User: What surface does this minibinder cover on its target, the HTH-type transcriptional regulator MgrA from Pirellulaceae?

Target: MEETDLIERMLRAIRRVILKTSQYSRSLARNSGLTLPQLLCLRAIRDLSQEQDEVTAAQVSSRVGLAAPTVSRILERMERGQLIERIRNSPDRRRVLIHLTETGKQKLDGIPTPLQEQFVNRLLSLQEDEVRGLVTSLEQVVELMEAADLDAEPVISAEYEPREDRSRLN

Starting binder: SERFRRRSPAERRRVKARLESLFEEFILYLPAAQQVAEDAGDGGDEEADALVEEILRAALRQLREFLRVLAQ

Predicted complex (target, then binder):
Amino acid sequence: MEETDLIERMLRAIRRVILKTSQYSRSLARNSGLTLPQLLCLRAIRDLSQEQDEVTAAQVSSRVGLAAPTVSRILERMERGQLIERIRNSPDRRRVLIHLTETGKQKLDGIPTPLQEQFVNRLLSLQEDEVRGLVTSLEQVVELMEAADLDAEPVISAEYEPREDRSRLN
Amino acid sequence: SERFRRRSPAERRRVKARLESLFEEFILYLPAAQQVAEDAGDGGDEEADALVEEILRAALRQLREFLRVLAQ
């Protein structure tokens, strides 16, 4: 009974996190006129541009963790919407450089970011033991979710590497 | 944390900016998956289902990276 109560409390906390992120993201979509996958890619392009001189679609794909065909479709729509430019035509699409347009920059700059700044500030003010406890607990939640996926799926890869190769879920 | 506060001002700004970016990316993944699922409608769409799974797996990877950076 106490274990069931704790499980319910944990699931309720997770649902509240999902609700908070959904409320925030719906506000972003409403204010920007972008789909959320577009917003993910646009932010990735901005961040990569601040880190390096050249940005390719492959780097965007790696940064957002989505498959290259998926990202290519999103980028094509963003180019048609004039949020990005493709600078070079080459036989190798990985050589095509991607830049934010002024419109794309303005869309991102118009998005309020108080949730993440406040949350990160609060995390950084915690005691080291408190932060370590949170990290450990959340890592365990992720591990439990990934283990449930392995138990529920047919064996497609025919591999058992539970400690070394959980990267398919990462 | 005290570990964060003892870093140089430049390192603190870099770590904080990194954490803010990772958190922002993470919190966008779940609603992006929801939006894809809503756009596909009730009928079951294998491509939309695969994309939702892709996005959710990316969300877990971003959470792991956020936790890794936070623990540094």
């Amino acid at each position: 009974m106490e274990e069931t109560d704790l499980i319910e409390r944990m699931l309720r906390a997770i649902r509240r996190v999902i609700l908070k992120t959904s409320q925030y993201s719906r506000s972003l979509a409403r204010n920007s006129g972008l789909t959320l996958p577009q917003l993910l890619c646009l932010r990735a392009i901005r961040d990569l541009s601040q880190e390096q001189d050249e940005v390719t679609a492959a780097q965007v794909s790696s940064r957002v963790g989505l498959a290259a065909p998926t990202v290519s479709r999103i980028l094509e729509r963003m180019e048609r919407g004039q949020l990005i430019e493709r600078i070079r035509n080459s036989p190798d699409r990985r050589r095509v450089l991607i830049h934010l347009t002024e419109t794309g920059k303005q869309k991102l700059d118009g998005i309020p970011t108080p949730l993440q700044e406040q949350f990160v500030n609060r995390l950084l003010s915690l005691q080291e033991d408190e932060v370590r406890g949170l990290v450990t607990s959340l890592e365990q939640v992720v591990e439990l979710m990934e283990a449930a996926d392995l138990d529920a799926e047919p064996v497609i890869s025919a591999e058992y590497e539970p400690r070394e190769d959980r990267s398919r879920l990462n | 944390s005290e570990r964060f506060r003892r870093r140089s001002p430049a390192e603190r700004r870099r770590v904080k900016a990194r954490l803010e970016s990772l958190f922002e990316e993470f919190i966008l993944y779940l609603p992006a998956a929801q939006q894809v699922a809503e756009d596909a409608g009730d009928g079951g769409d294998e491509e939309a289902d695969a994309l939702v799974e892709e996005i959710l797996r990316a969300a877990l990877r971003q959470l792991r990276e956020f936790l890794r950076v936070l623990a540094q």

Expert: It covers a mostly helical surface, where patches of leucine and valine lie among charged and polar side chains. The binder has 72 residues, and its second and third helices make most of the contact. All structures and binding effects here are computed rather than measured, so they may be mistaken.

User: In binder helix 2, F23 rests on target Q116 and F119, and L28 on target L39 and L40. If the F23L, L28K mutant were built, would it bind better than the start?

Expert: Probably not; it is predicted to fall short, so the start remains the working design. No reliable pose emerges. Putting a charged lysine against leucines may be costly, but this pair cannot separate the two mutations.

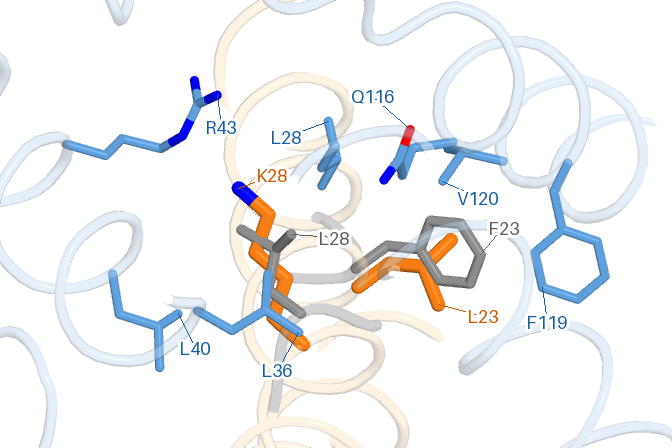
Binder L28K and F23L near target L36, L40, Q116 and F119, with old side chains gray, new ones orange and target residues blue. These views use one predicted model apiece and draw its polar contacts as dashes; the description keeps to bonds found in a majority of the models.

User: Binder Q35 touches target T35 and hydrogen bonds to the L36 backbone, while binder R64 meets target V142 and forms a salt bridge with E146. What happens to affinity with Q35M and R64K?

Expert: Predicted affinity holds steady, and neither is kept. M35 lies against target L36 without the hydrogen bond. K64 preserves the arginine's contacts, as suits another long, positive side chain.

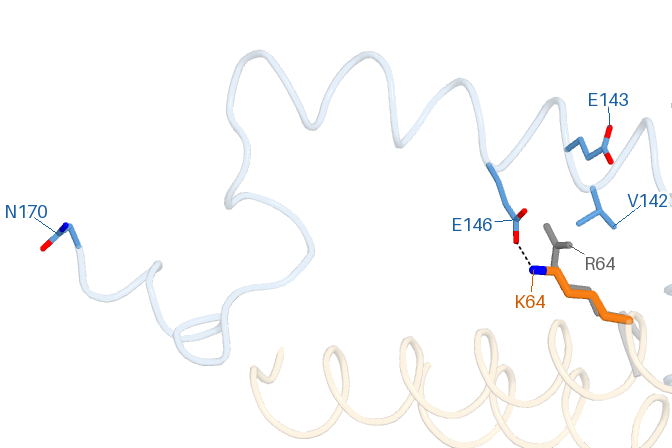
Binder R64K beside target V142, E143 and E146.

User: Binder S1 makes backbone hydrogen bonds with target L124 and L126, and L70 in binder helix 3 sits among target L123, V131 and V135. How do S1I and L70Q look for binding?

Expert: Poor; modelled binding deteriorates, and the mutant is dropped. It has no dependable pose to inspect. Backbone bonds need no particular side chain, so the likelier cause is polar glutamine entering a hydrophobic patch.

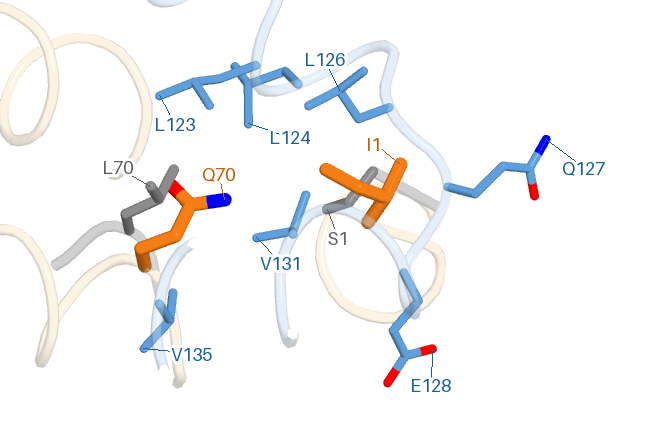
Binder S1I and L70Q with target L123, L124, L126, V131 and V135.

User: Binder E20 lies against target V120 and the similarly charged E117. Would a mutant combining E20R with L70N, at that same hydrophobic patch, beat the working design?

Expert: Probably not; it is expected to bind more weakly and is set aside. Its placement is also uncertain. Arginine ought to suit a neighboring glutamate, so suspicion falls on losing L70, although neither mutation there is tested alone.

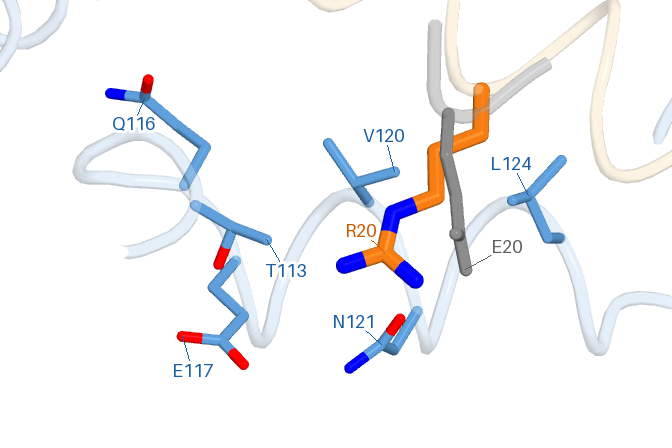
Binder E20R near target Q116, E117 and V120.

User: P31 in binder helix 2 contacts target T21, S22 and S25, and binder Q35 meets target T35 and L36. What happens to affinity when P31G and Q35E are introduced?

Expert: Predicted affinity rises sharply, and this becomes the working design. G31 only grazes target S25 and L36, while E35 keeps the glutamine's contacts and also leans on L36. Binder Q34 gains a hydrogen bond to target S22. Removing proline, which distorts helices, may let this stretch settle better, but the credit belongs to the pair.

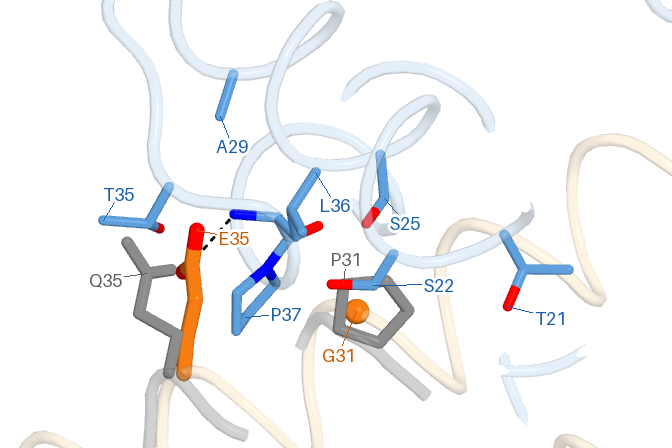
Binder P31G and Q35E with target T21, S22, S25, T35 and L36.

User: E24, in the same binder helix, forms a salt bridge with target R43 and a hydrogen bond with Q116. How does E24M look?

Expert: Promising: computed binding improves, and M24 is carried forward. It gives up both polar bonds but still lies along target R43 and Q116, and it reaches the target's L28. Nonpolar contact may be worth more here than a salt bridge, whose charges must shed water to meet.

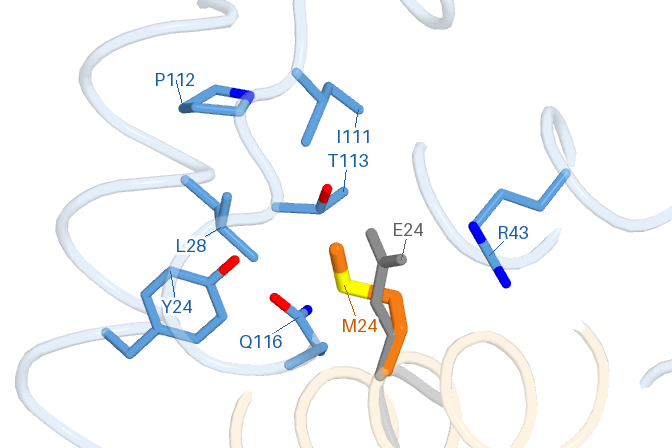
Binder E24M among target Y24, L28, R43 and Q116.

User: Binder A32, further along helix 2, touches target L36 and P37. If A32W were built, would it outdo the working design?

Expert: Most likely, yes; predicted binding is stronger, and W32 joins the working design. It keeps those contacts and extends to target L40, L66 and I74. The large ring probably fills a hydrophobic hollow that alanine leaves open. Nearby, binder E35 shifts from target T35 toward R26.

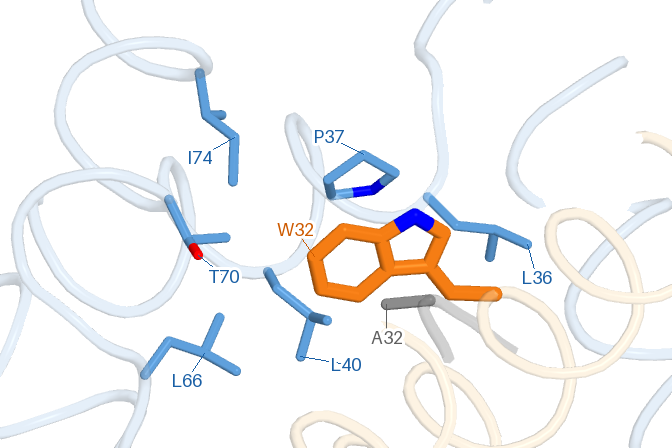
Binder A32W with target L36, P37, L40, L66 and I74.

User: Binder I27 nestles against target T21, Y24 and S25, whereas binder D39 has no lasting contact. What do I27A and D39E do to affinity?

Expert: It holds steady in the prediction, so neither is adopted. A27 retains only a backbone hydrogen bond to target S25, and E39 finds no partner. Binder F26 and L30 now touch target T21, perhaps making up for the missing isoleucine.

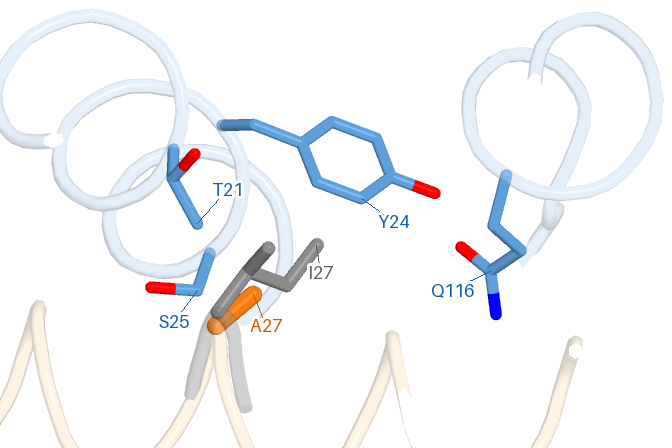
Binder I27A beside target T21, Y24 and S25.

User: Binder Y29 rests on target L40 and hydrogen bonds to the backbone of V64. How does Y29F look for binding?

Expert: Unremarkable, with modelled binding unchanged, so Y29 stays. Phenylalanine loses the hydrogen bond but touches target L40 and L66, suggesting that a ring can serve here without the hydroxyl.

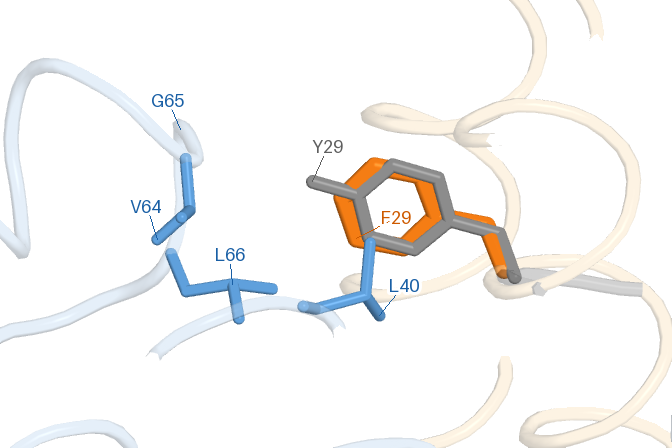
Binder Y29F near target L40, V64 and L66.

User: Binder G31 just brushes target S22, S25, R26 and L36, while binder E35 touches L36 and makes a salt bridge with R26. Would G31W with E35W beat the working design?

Expert: Probably not; it is predicted to fall far short and is discarded. W31 presses against the residues glycine brushes, and W35 has no stable contact. Binder E38 also loses its salt bridge to target R26, and binder W32 loses target I74. Bulk at 31 may push the helix out of position, though losing the charge at 35 could matter too.

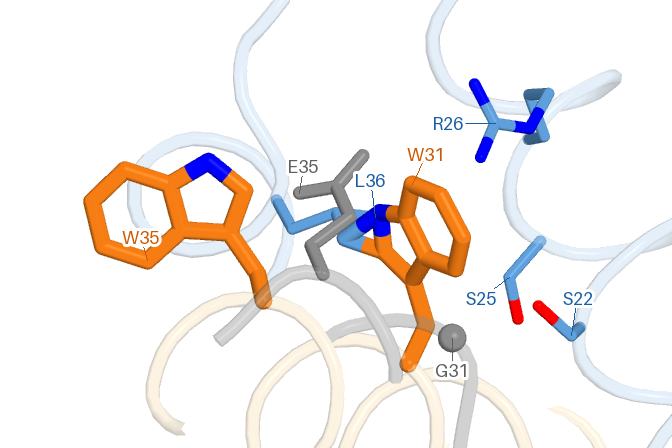
Binder G31W and E35W with target S22, S25, R26 and L36.

User: E2 in binder helix 1 scarcely reaches target E128, and binder F23 lies on target Q116 and F119. What happens to affinity with E2R and F23L?

Expert: Expected affinity stays level, and neither is retained. R2 has no steady partner, while L23 keeps the phenylalanine's contacts. Leucine seems adequate here, which points to L28K as the trouble in the earlier F23L mutant, though the surrounding design differs.

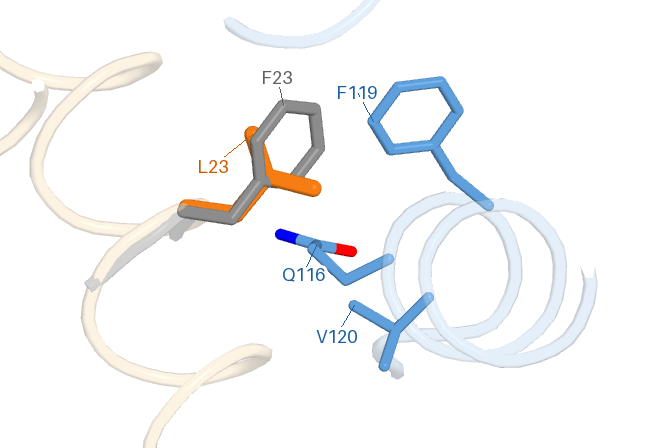
Binder F23L beside target Q116, F119 and V120.

User: Binder D39 makes no regular contact, and E53 in binder helix 3 sits near target D149, another negative charge. How do D39E and E53S look?

Expert: Neutral, with no predicted change in binding, so the working design stands. Neither new side chain engages the target consistently. Any repulsion relieved at position 53 is probably weak.

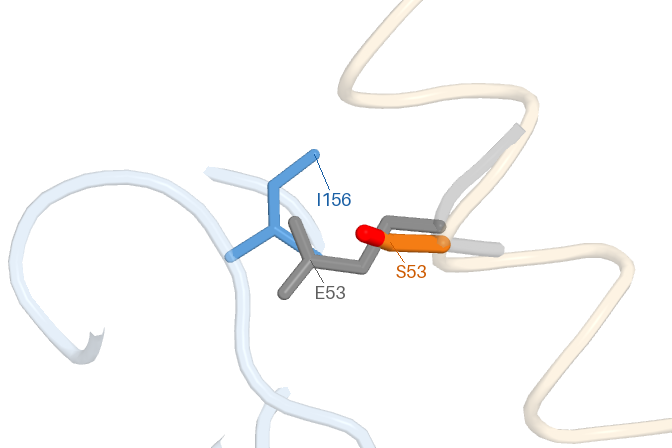
Binder E53S with target I156.

User: Would D39E alone, at that unengaged spot in binder helix 2, bind better than the working design?

Expert: Probably not; they are predicted to be even, and D39 stays. The longer side chain carries the same charge and still finds nothing to hold. Binder Q34 loses its hydrogen bond to target S22 at no apparent cost.

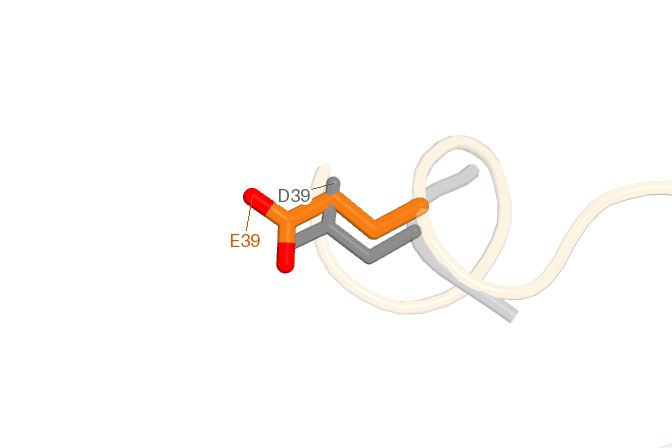
Binder D39E, with no target residue close enough to draw.

User: And what happens to affinity when E53S alone removes the binder's charge near target D149?

Expert: Computed affinity holds steady, so E53 remains. S53 has no persistent contact. Together with D39E alone, this argues that the double mutant is not hiding a gain cancelled by a loss.

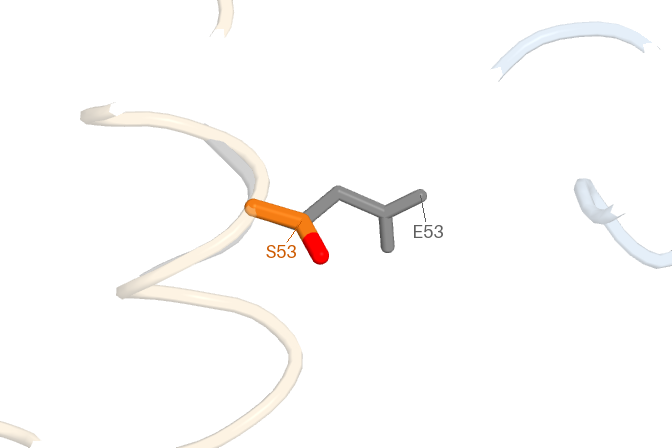
Binder E53S, with no target residue near enough to show.

User: K16 in binder helix 2 hydrogen bonds to target N121 and lies against L124. How does K16R look for binding?

Expert: Unremarkable; predicted binding is the same, and K16 is kept. Arginine reproduces both interactions, presumably because it also offers a long stem and a tip that donates hydrogen bonds.

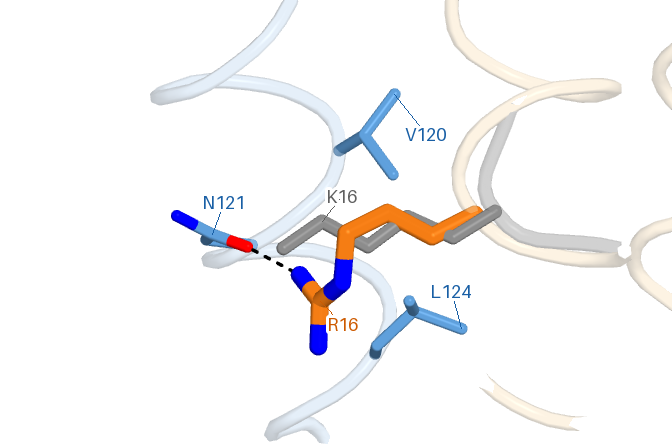
Binder K16R near target V120, N121 and L124.

User: Binder E20 now contacts target Q116, V120 and the negatively charged E117. If E20N were built, would it surpass the working design?

Expert: Probably not; the prediction is a tie, and E20 stays. N20 removes the pairing of like charges, hydrogen bonds to target Q116 and still touches V120. Those bonds may merely replace bonds to water.

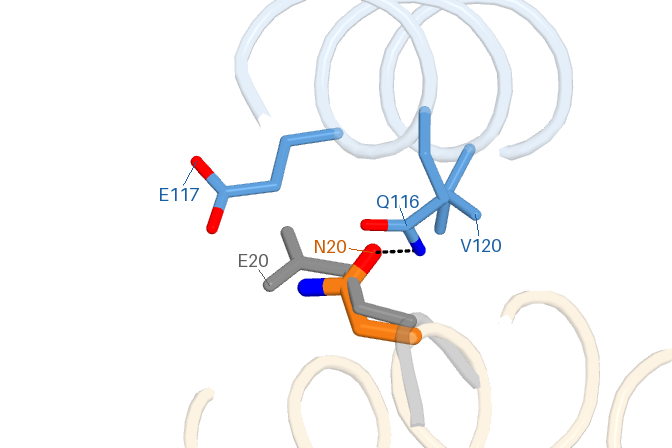
Binder E20N with target Q116, E117 and V120.

User: Binder Q34 hydrogen bonds to target S22, and binder R64 forms a salt bridge with target E146. What happens to affinity with Q34L and R64M?

Expert: Modelled affinity is unchanged, and neither is taken up. L34 rests on target I18 and S22, and M64 on target V142. Nonpolar contact may offset the lost polar bonds, though opposing effects of the two mutations cannot be excluded.

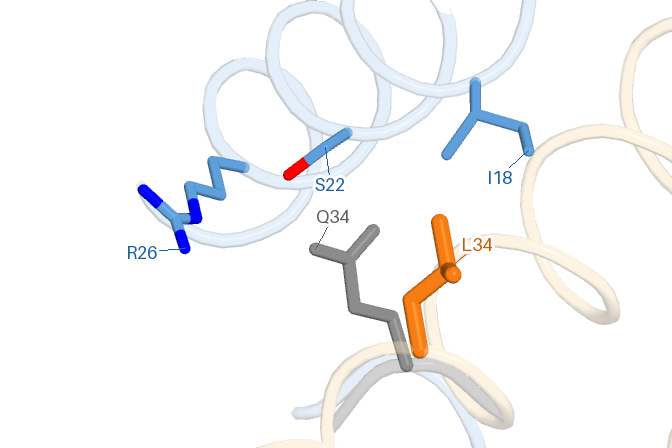
Binder Q34L beside target I18, S22 and R26.

User: Which design comes out best overall?

Expert: The one carrying E24M, P31G, A32W and Q35E. It is predicted to bind far better than the start, and its interface is modelled with confidence.

Final binder: SERFRRRSPAERRRVKARLESLFMEFILYLGWAQEVAEDAGDGGDEEADALVEEILRAALRQLREFLRVLAQ

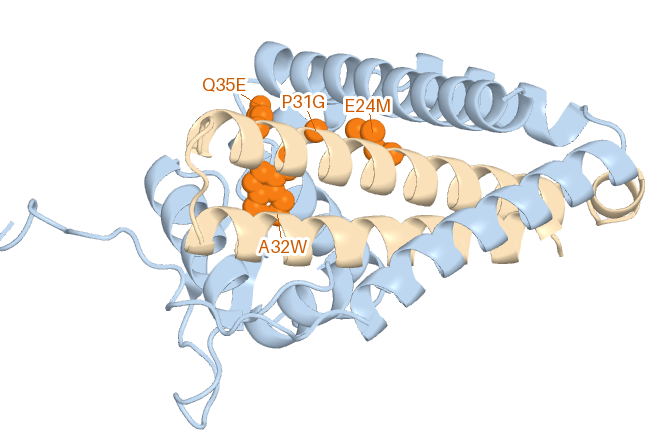
The whole final complex, with the target pale blue, the binder pale orange and side chains that differ from the start as orange spheres.

User: What does this target want from a binder?

Expert: The predictions favor a hydrophobic face on binder helix 2. That means a large aromatic at 32 for the patch around target L36, L40, L66 and I74, methionine at 24 beside target L28 and R43, and probably leucine at 28 against target L39 and L40. Binder position 23 accepts phenylalanine or leucine, and 29 accepts tyrosine or phenylalanine. They also favor glycine at 31 together with glutamate at 35, which in the final design joins binder E38 in pairing with target R26.

On helix 3, binder L60, L63, F66, L67 and L70 cover the hydrophobic stretch that includes target L123, V131, V135 and V142, although only L70 is probed.

The predictions argue against tryptophans at both 31 and 35 and, less certainly, against a charge at 28 or a polar residue at 70, all inferred from paired mutations. Little gain is expected from conservative swaps at 16, 39 or 64, or from removing the binder's negative charge at 20 or 53.